The target is a ParE-like toxin domain-containing protein from Enterobacterales, possibly just one domain of it. Its site spans helices, strands and loops, mixing hydrophobic side chains with many basic ones.

Target sequence: MKMTELVPGVLTSPGVPPASQRKAVEQVNRFRRGERNYHELKERGFGYFKIDVGPDWRLLSRNKGLTWALLSHERYNNMRLK

Starting antibody Fv: VH: QVQLQESGPGLVKPSETLSLTCTVSGFSDGGDYFHWVRQAPGKGLEWLGVIRYDGLTIYNTPFTSRLTISVDTSKNQFSLKLSSVTAADTAVYYCARTYYPPMGHWGQGTLVTVSS VL: EIVLTQSPDFQSVTPKEKVTITCRASQSDDDDVHWYQQKPDQSPKLLIKHTTISVSGIPSRFSGSGSGTDFTLTINSLEAEDAATYYCQQDHGSHLTFGQGTKLEIK

Folding the sequences together gives this model.
Amino acid sequence: MKMTELVPGVLTSPGVPPASQRKAVEQVNRFRRGERNYHELKERGFGYFKIDVGPDWRLLSRNKGLTWALLSHERYNNMRLK
Amino acid sequence: QVQLQESGPGLVKPSETLSLTCTVSGFSDGGDYFHWVRQAPGKGLEWLGVIRYDGLTIYNTPFTSRLTISVDTSKNQFSLKLSSVTAADTAVYYCARTYYPPMGHWGQGTLVTVSS
Amino acid sequence: EIVLTQSPDFQSVTPKEKVTITCRASQSDDDDVHWYQQKPDQSPKLLIKHTTISVSGIPSRFSGSGSGTDFTLTINSLEAEDAATYYCQQDHGSHLTFGQGTKLEIK
């Protein structure tokens, strides 16, 4: 699956609706302003952050928010275990 | 235009603490991540760690017991302390900034020699 | 940890020739790589981000490609000023890693 840069530091899966893309960018902007709008995942260690983008999409960071991937819920469940 | 400048002693004795400061000048907003990267003479780049403006920090695994990275937002500075140094820590030390990934802004580097 | 292995370590090259440098990642997690150029006694300079995207101001002879675990930097018609060491780098894992570098010298 080829990821593309949605905005600097945020890669998106193909086929994400424009409205969901805009919501994801807004969530990352809030995070970058210092908001704690994320959930920390514990399964694979410290520094995995998740932000929900509606029911179908998830933002995942494996490096404490330095980079983010916008993923389908199914893809997110696979990636968060790696 | 964001600019970064490393400063600190160029010579450190074995077993002591290497201490460097990076001064960030120019435009900056709240999304910045600040990295330390080093390069031993004739060798490749080695990432040491990163700190976000608000104190979120990641250290590379070999350095977790010896490395401290900190930020002083009132001075637009971030710093590195590396304890218990040996000759293997001799390197050019770079500070770098990720405004948005990847690392697009680098200081010019400072050589630190660990020698008796 | 994601290990990046570059090939070759060193290459002596002739101006105007096409040069390729490879970077192999130890894991395939939809990762991509960034490419940096470092000239002697200078800081690294970003050339290519996200495998294929040229940074503003970078000559068009530089291009990137690849996916999965295999990535390539191409210099389509080498210039003398391209003599430098090139590094790939990833920032998708918990820690950032660089490849070991590829040094290009002019014959």
């Amino acid at each position: 699956m080829k990821m593309t840069e949605l905005v600097p530091g945020v890669l998106t899966s193909p086929g994400v609706p424009p409205a969901s893309q805009r919501k994801a960018v807004e969530q990352v902007n809030r995070f970058r302003r210092g908001e704690r709008n994320y959930h920390e995942l514990k399964e694979r260690g410290f520094g995995y952050f998740k932000i929900d983008v509606g029911p179908d999409w998830r933002l995942l960071s494996r490096n404490k928010g330095l980079t983010w991937a916008l993923l389908s819920h199914e893809r997110y469940n696979n990636m968060r275990l790696k | 235009q964001v600019q970064l400048q490393e400063s600190g002693p160029g010579l450190v004795k074995p077993s002591e603490t290497l201490s460097l400061t990076c001064t960030v000048s120019g435009f900056s907003d709240g999304g910045d991540y600040f990295h330390w990267v080093r390069q031993a003479p004739g060798k490749g780049l080695e990432w040491l760690g990163v700190i976000r403006y608000d104190g979120l920090t990641i250290y590379n695994t070999p350095f977790t017991s010896r490395l401290t990275i900190s930020v002083d937002t009132s001075k637009n500075q971030f710093s590195l302390k590396l304890s218990s140094v040996t000759a293997a820590d001799t390197a050019v030390y770079y500070c770098a900034r990720t405004y948005y990934p990847p690392m697009g802004h680098w200081g010019q580097g400072t050589l630190v020699t660990v020698s008796s | 940890e994601i290990v990046l292995t570059q090939s070759p370590d060193f290459q002596s090259v002739t101006p105007k020739e096409k040069v390729t440098i490879t970077c192999r990642a130890s894991q395939s997690d939809d990762d991509d790589v960034h490419w940096y150029q470092q000239k002697p006694d200078q800081s690294p300079k970003l050339l290519i981000k996200h495998t294929t995207i040229s940074v503003s101001g970078i000559p068009s002879r530089f291009s990137g490609s690849g996916s999965g675990t295999d990535f390539t930097l191409t210099i389509n018609s080498l210039e003398a000023e391209d003599a430098a060491t090139y590094y790939c780098q990833q920032d998708h894992g918990s820690h950032l890693t660089f490849g070991q570098g590829t040094k290009l010298e002019i014959k």

Binder residues carry H: (heavy chain) or L: (light chain), target residues have no prefix, and numbering is sequential along each chain. All structures and outcomes here are computed predictions, plausible but untested by experiment. Each variant is made from the baseline, the best design so far.

Q: A variant puts isoleucine in place of H:Gly31, which grazes Arg32, and asparagine in place of L:Gly93, whose backbone hydrogen-bonds to Asn63. How does it rank?

A: It ranks worse and is dropped. H:Ile31 packs against Arg32, and L:Asn93 bonds to Tyr48 and the Arg62 backbone. However, H:Arg52 loses its bond to the Phe31 backbone, so the added bulk may unsettle existing contacts.

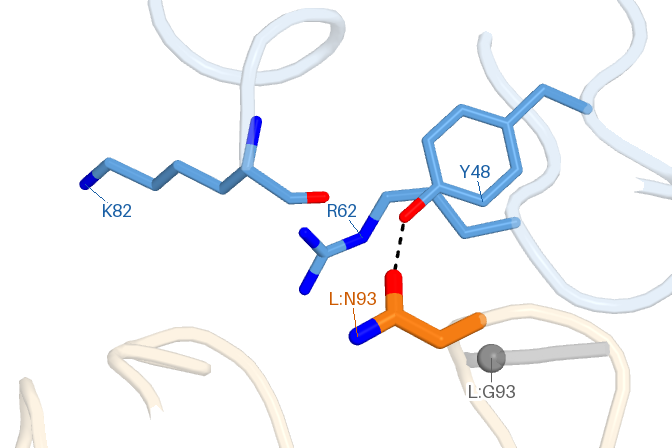
Asparagine (orange) in place of L:Gly93 (gray, overlaid on the new pose), with target Tyr48, Arg62 and Lys82 (blue). The close-ups each come from a single predicted structure, whose polar contacts are dashed; the text follows the consensus of the predictions, so the two can differ.

Q: H:Arg52 lies against Phe31 and bonds to its backbone, while H:Pro101 rests on Gly9 and Thr67. What follows from serine in place of H:Arg52 and leucine in place of H:Pro101?

A: Predicted affinity decreases sharply. No reliable pose emerges, so contacts cannot explain the loss.

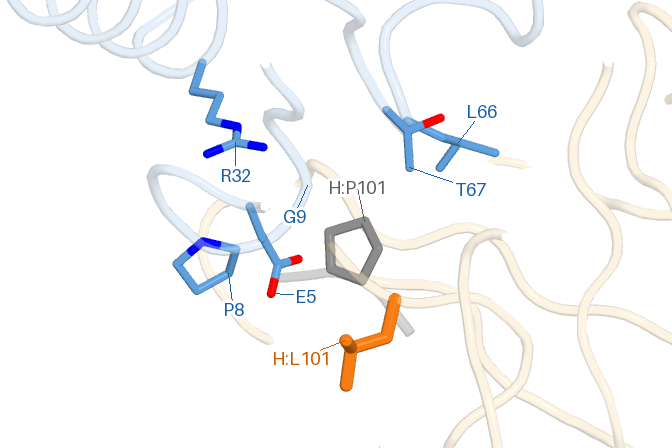
Leucine in place of H:Pro101, near Pro8, Gly9 and Thr67.

Q: What about asparagine in place of L:Ile53, which skims Glu5, with tyrosine in place of L:Leu96, which contacts Leu66?

A: The pair is predicted to be very damaging, and the binding geometry is uncertain. Tyrosine may be too large beside Leu66.

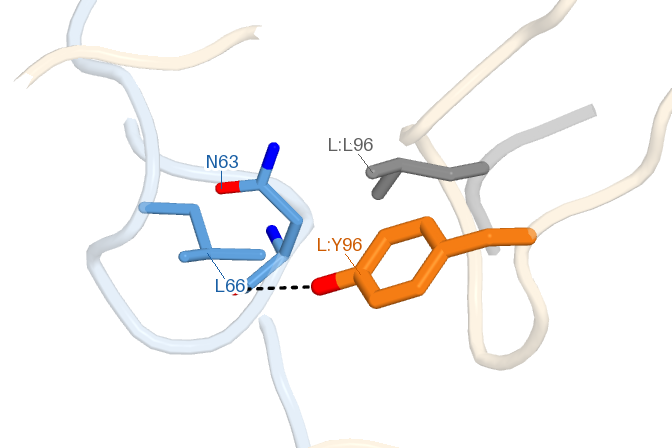
Tyrosine in place of L:Leu96, with Asn63 and Leu66.

Q: L:Asp29 forms salt bridges with Arg62 and Lys82. L:His92 touches Leu11 and bonds through its backbone to Arg62. How do phenylalanine in place of L:Asp29 and asparagine in place of L:His92 fare?

A: This is a far poorer predicted binder, with no dependable pose. Removing both a complementary charge and a packing ring may be responsible.

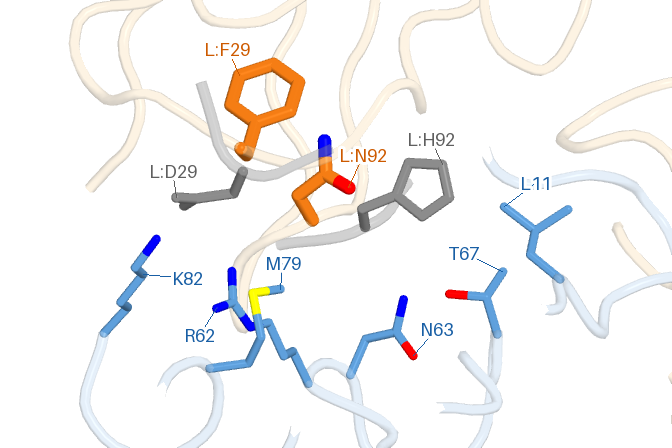
Asparagine in place of L:His92 and phenylalanine in place of L:Asp29, with Leu11, Arg62 and Lys82.

Q: Consider asparagine in place of H:Thr98, which contacts Leu66, and isoleucine in place of L:Ser94, which bonds to the Arg62 backbone. What happens?

A: Predicted affinity increases, and both mutations enter the baseline. L:Ile94 packs against Tyr48, while H:Asn98 only brushes Leu66. Covering an aromatic ring with a hydrophobic side chain plausibly outweighs the polar contacts lost at Arg62, though neither mutation is tested alone.

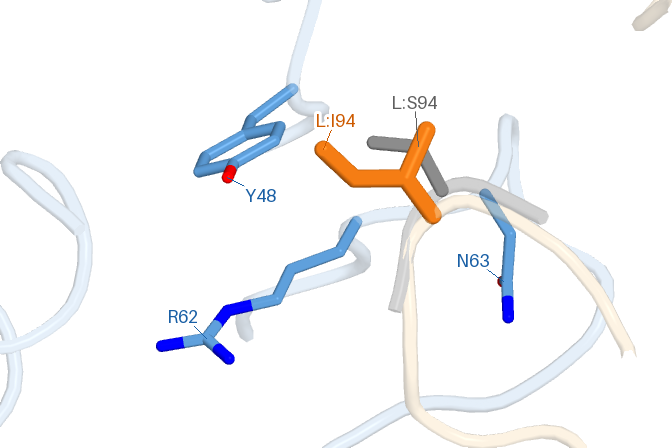
Isoleucine in place of L:Ser94, with Tyr48, Arg62 and Asn63.

Q: H:Ile58 lies along Asn63 and Lys64, and L:Leu96 meets Leu66. What comes of glycine in place of H:Ile58 and lysine in place of L:Leu96?

A: The variant ranks far worse and cannot be placed with confidence. Glycine removes packing surface, and lysine may bury a charge beside Leu66.

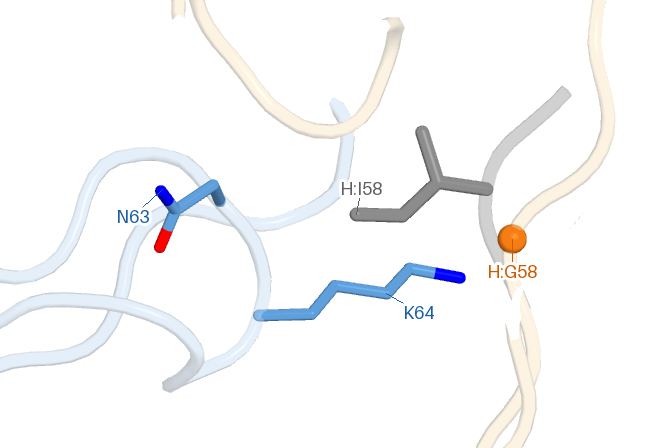
Glycine in place of H:Ile58, beside Asn63 and Lys64.

Q: H:Gly31 grazes Arg32, while H:Tyr99 packs against that arginine and bonds to its backbone. What is the effect of alanine in place of H:Gly31 and tryptophan in place of H:Tyr99?

A: They are predicted to impair binding greatly. H:Ala31 meets Arg32, but H:Trp99 makes no lasting contact, perhaps because the larger ring cannot reproduce tyrosine's hydrogen bond.

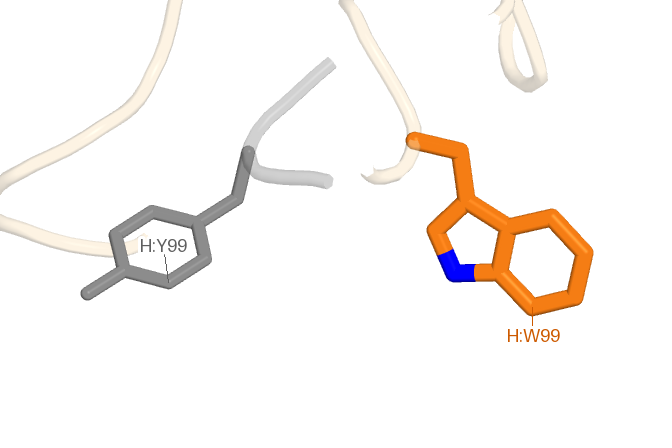
Tryptophan in place of H:Tyr99, with the old binder overlaid on the new pose and no target residue close enough to draw.

Q: Take arginine in place of H:Gly30, which skims Arg32, and tryptophan in place of L:His92, which now contacts Leu11 and Thr67. How does this compare?

A: It ranks better and becomes the baseline. L:Trp92 keeps those contacts and adds Gly9, Val10 and Trp68, whereas H:Arg30 merely brushes Arg33 and Gly34. The broad indole probably suits this largely nonpolar patch, although its contribution cannot be separated from the arginine's.

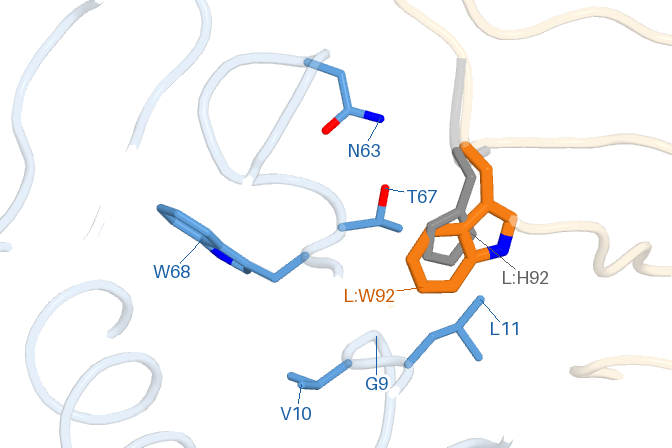
Tryptophan in place of L:His92, with Gly9, Val10, Leu11, Thr67 and Trp68.

Q: What results from isoleucine in place of H:Gly31, still grazing Arg32, and aspartate in place of H:Leu56, which sits against Phe31 and Phe49?

A: Predicted affinity decreases steeply. H:Ile31 contacts Arg32 and Gly34, but H:Asp56 lies against Lys64 instead of the phenylalanines, and H:Arg52 and H:Tyr99 lose their bonds to the target backbone. A carboxylate is probably a poor substitute for leucine on aromatic rings.

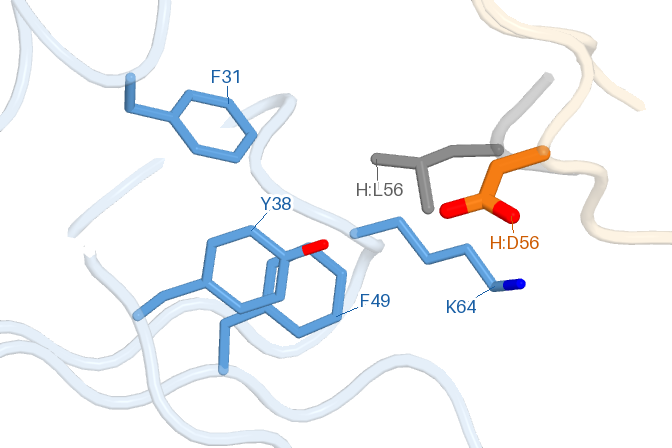
Aspartate in place of H:Leu56, with Phe31, Phe49 and Lys64.

Q: H:Pro101 rests on Gly9 and Thr67, and L:Asp31 has no stable target partner. How do glycine in place of H:Pro101 and glutamine in place of L:Asp31 perform?

A: They give a much poorer predicted binder. H:Gly101 hardly reaches Gly9, L:Gln31 finds no partner, and H:Tyr99 lets go of Arg32. Proline may both supply packing and hold the loop in shape.

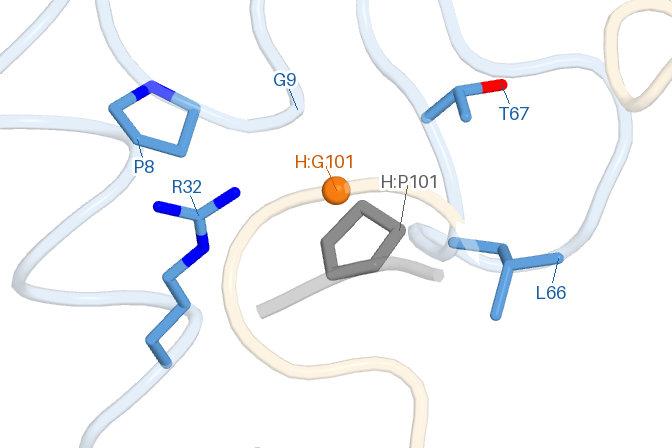
Glycine in place of H:Pro101, with Gly9, Arg32 and Thr67.

Q: H:Tyr33 bonds to the backbone of Lys64, Gly65 and Leu66 and packs against the latter two. L:Trp92 covers the Leu11 patch. What about phenylalanine in place of H:Tyr33 and tyrosine in place of L:Trp92?

A: The variant ranks worse. H:Phe33 keeps the packing and adds Phe31, but lacks the hydroxyl for those bonds. L:Tyr92 bonds to the Val10 backbone but misses Trp68. Either loss could matter.

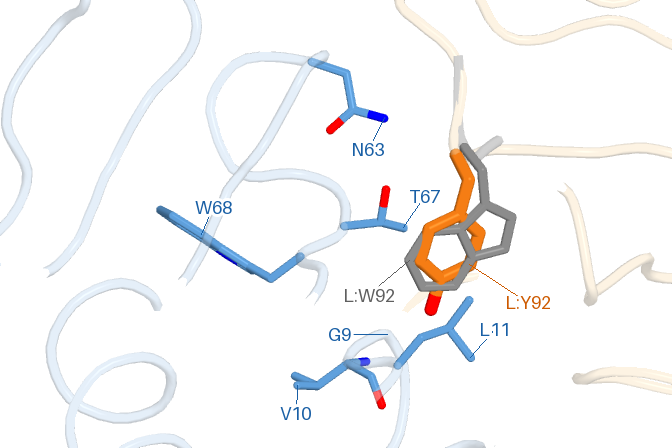
Tyrosine in place of L:Trp92, with Gly9, Val10, Leu11 and Trp68.

Q: Suppose arginine goes in place of H:Tyr33, which grips the Lys64 to Leu66 backbone, and isoleucine in place of L:Leu96, which touches Leu66. What is expected?

A: The combination is predicted to be severely damaging. Without a trustworthy pose, a poor fit around Leu66 is only a guess.

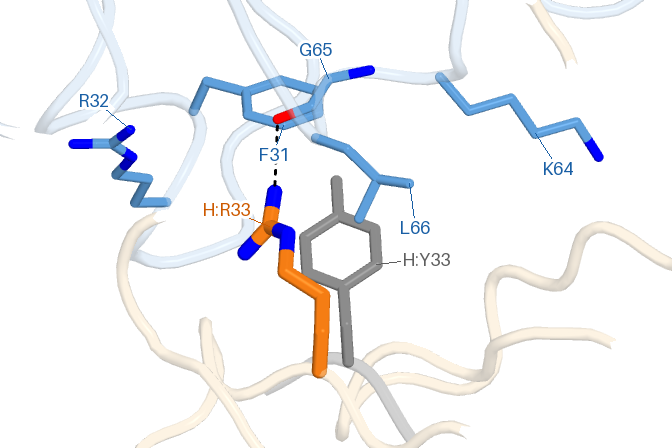
Arginine in place of H:Tyr33, with Lys64, Gly65 and Leu66.

Q: How does aspartate in place of H:Asn98, which brushes Leu66, combine with tyrosine in place of L:Trp92 on the Leu11 patch?

A: The pair ranks far worse. H:Asp98 packs against Leu66, while L:Tyr92 only skims Arg62 and Thr67. Tyrosine covered most of the patch when paired with H:Phe33, so a charge beside Leu66 may be disturbing the wider interface.

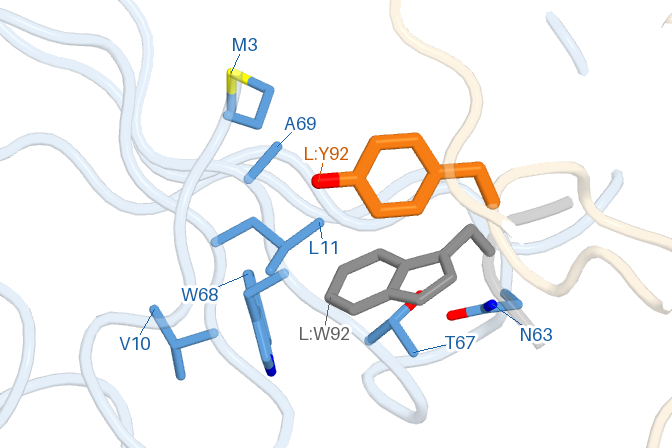
Tyrosine in place of L:Trp92, with Val10, Leu11, Thr67 and Trp68.

Q: H:Leu56 contacts Phe31 and Phe49, and L:Ile94 now contacts Phe46 and Tyr48. What do tyrosine in place of H:Leu56 and asparagine in place of L:Ile94 do?

A: They are predicted to impair binding substantially. H:Tyr56 leaves the phenylalanines to lie against Lys64 and bond to its backbone, and L:Asn94 retains only Phe46. New salt bridges to Arg75 and Glu5 apparently cannot replace the hydrophobic packing.

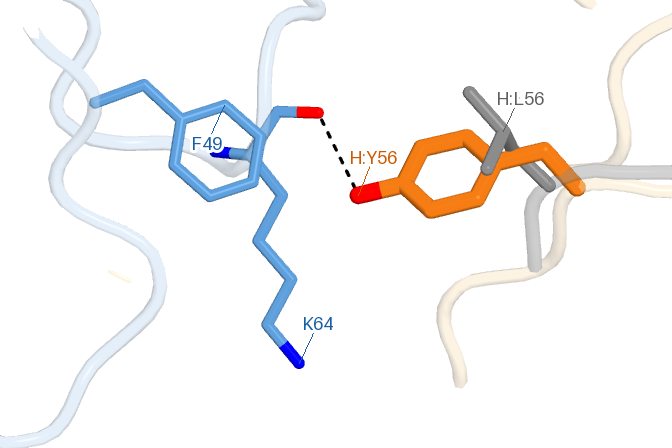
Tyrosine in place of H:Leu56, near Phe49 and Lys64, with the old binder overlaid on the new pose.

Q: H:Thr57 grazes Lys64. L:Asp91 touches Thr67 and bonds through its backbone to Asn63 and Thr67. What follows from glutamine in place of each?

A: Predicted affinity decreases greatly. L:Gln91 keeps the same contacts, and the H:Gln57 backbone bonds to Lys64. H:Tyr33 loses its bond to Leu66, but the contacts do little to explain so large a drop.

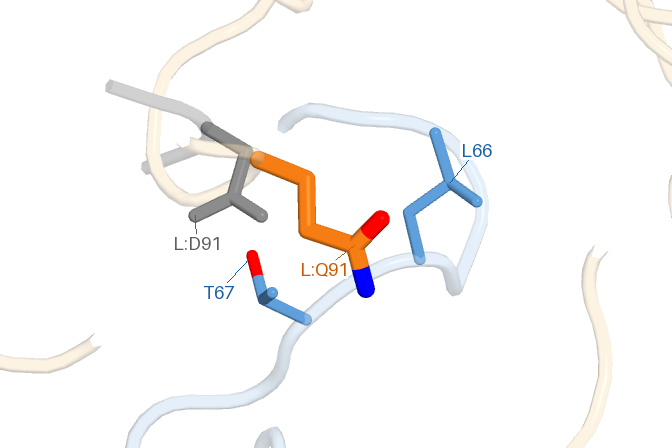
Glutamine in place of L:Asp91, beside Leu66 and Thr67.

Q: What happens with glutamine in place of H:Arg52, the partner of Phe31, and threonine in place of L:Trp92, which spans the Leu11 patch?

A: The result is a far poorer predicted binder with no well-defined pose. The shorter side chains may fail to reach those surfaces.

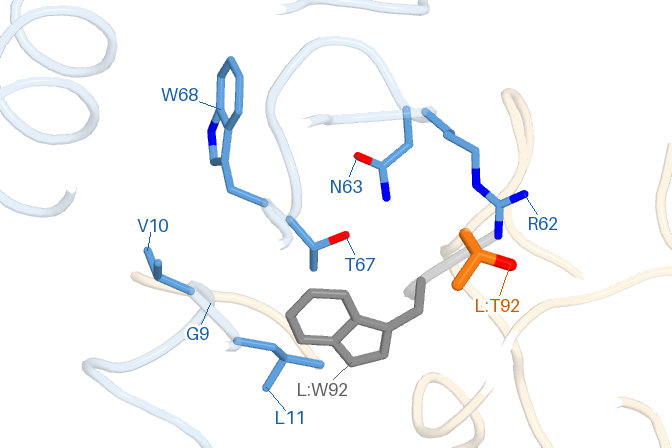
Threonine in place of L:Trp92, with Val10, Leu11, Thr67 and Trp68.

The best design carries H:Arg30, H:Asn98, L:Trp92 and L:Ile94. It ranks far better than the start, and its interface is predicted with confidence.

Final sequence: VH: QVQLQESGPGLVKPSETLSLTCTVSGFSDRGDYFHWVRQAPGKGLEWLGVIRYDGLTIYNTPFTSRLTISVDTSKNQFSLKLSSVTAADTAVYYCARNYYPPMGHWGQGTLVTVSS VL: EIVLTQSPDFQSVTPKEKVTITCRASQSDDDDVHWYQQKPDQSPKLLIKHTTISVSGIPSRFSGSGSGTDFTLTINSLEAEDAATYYCQQDWGIHLTFGQGTKLEIK

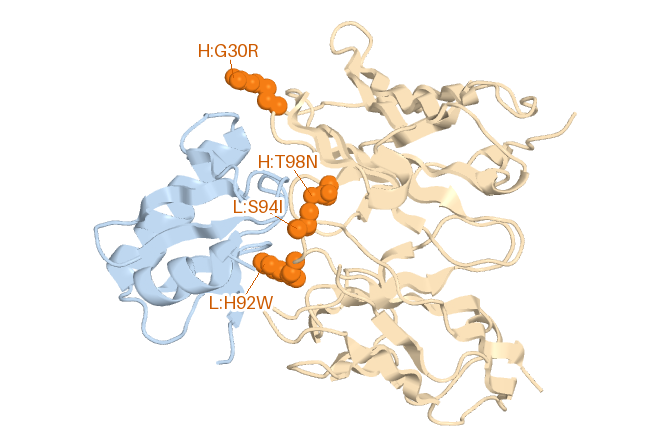
The final complex, with the target pale blue, the binder pale orange and the mutated side chains as orange spheres.

Because every mutation comes paired with another, preferences at single positions are inferences. The predictions favor hydrophobic coverage from CDR-L3: a broad aromatic ring, L:Trp92, across Gly9 to Leu11, Thr67 and Trp68, and an aliphatic L:Ile94 on Phe46 and Tyr48. H:Leu56 serves similarly on Phe31 and Phe49. Along Asn63 to Thr67, they favor keeping the packing of H:Ile58, L:Leu96 and H:Pro101, together with L:Asp91 and L:Gly93, which bond through their backbones. They also favor side chains that hydrogen-bond to the target backbone: H:Tyr33 at Lys64 to Leu66, H:Arg52 at Phe31 and H:Tyr99 at Arg32.

The predictions disfavor charge or extra bulk beside Leu66, polar replacements on the aromatic patches, smaller residues in place of L:Trp92, larger ones in place of H:Gly31, and glycine where a side chain already packs.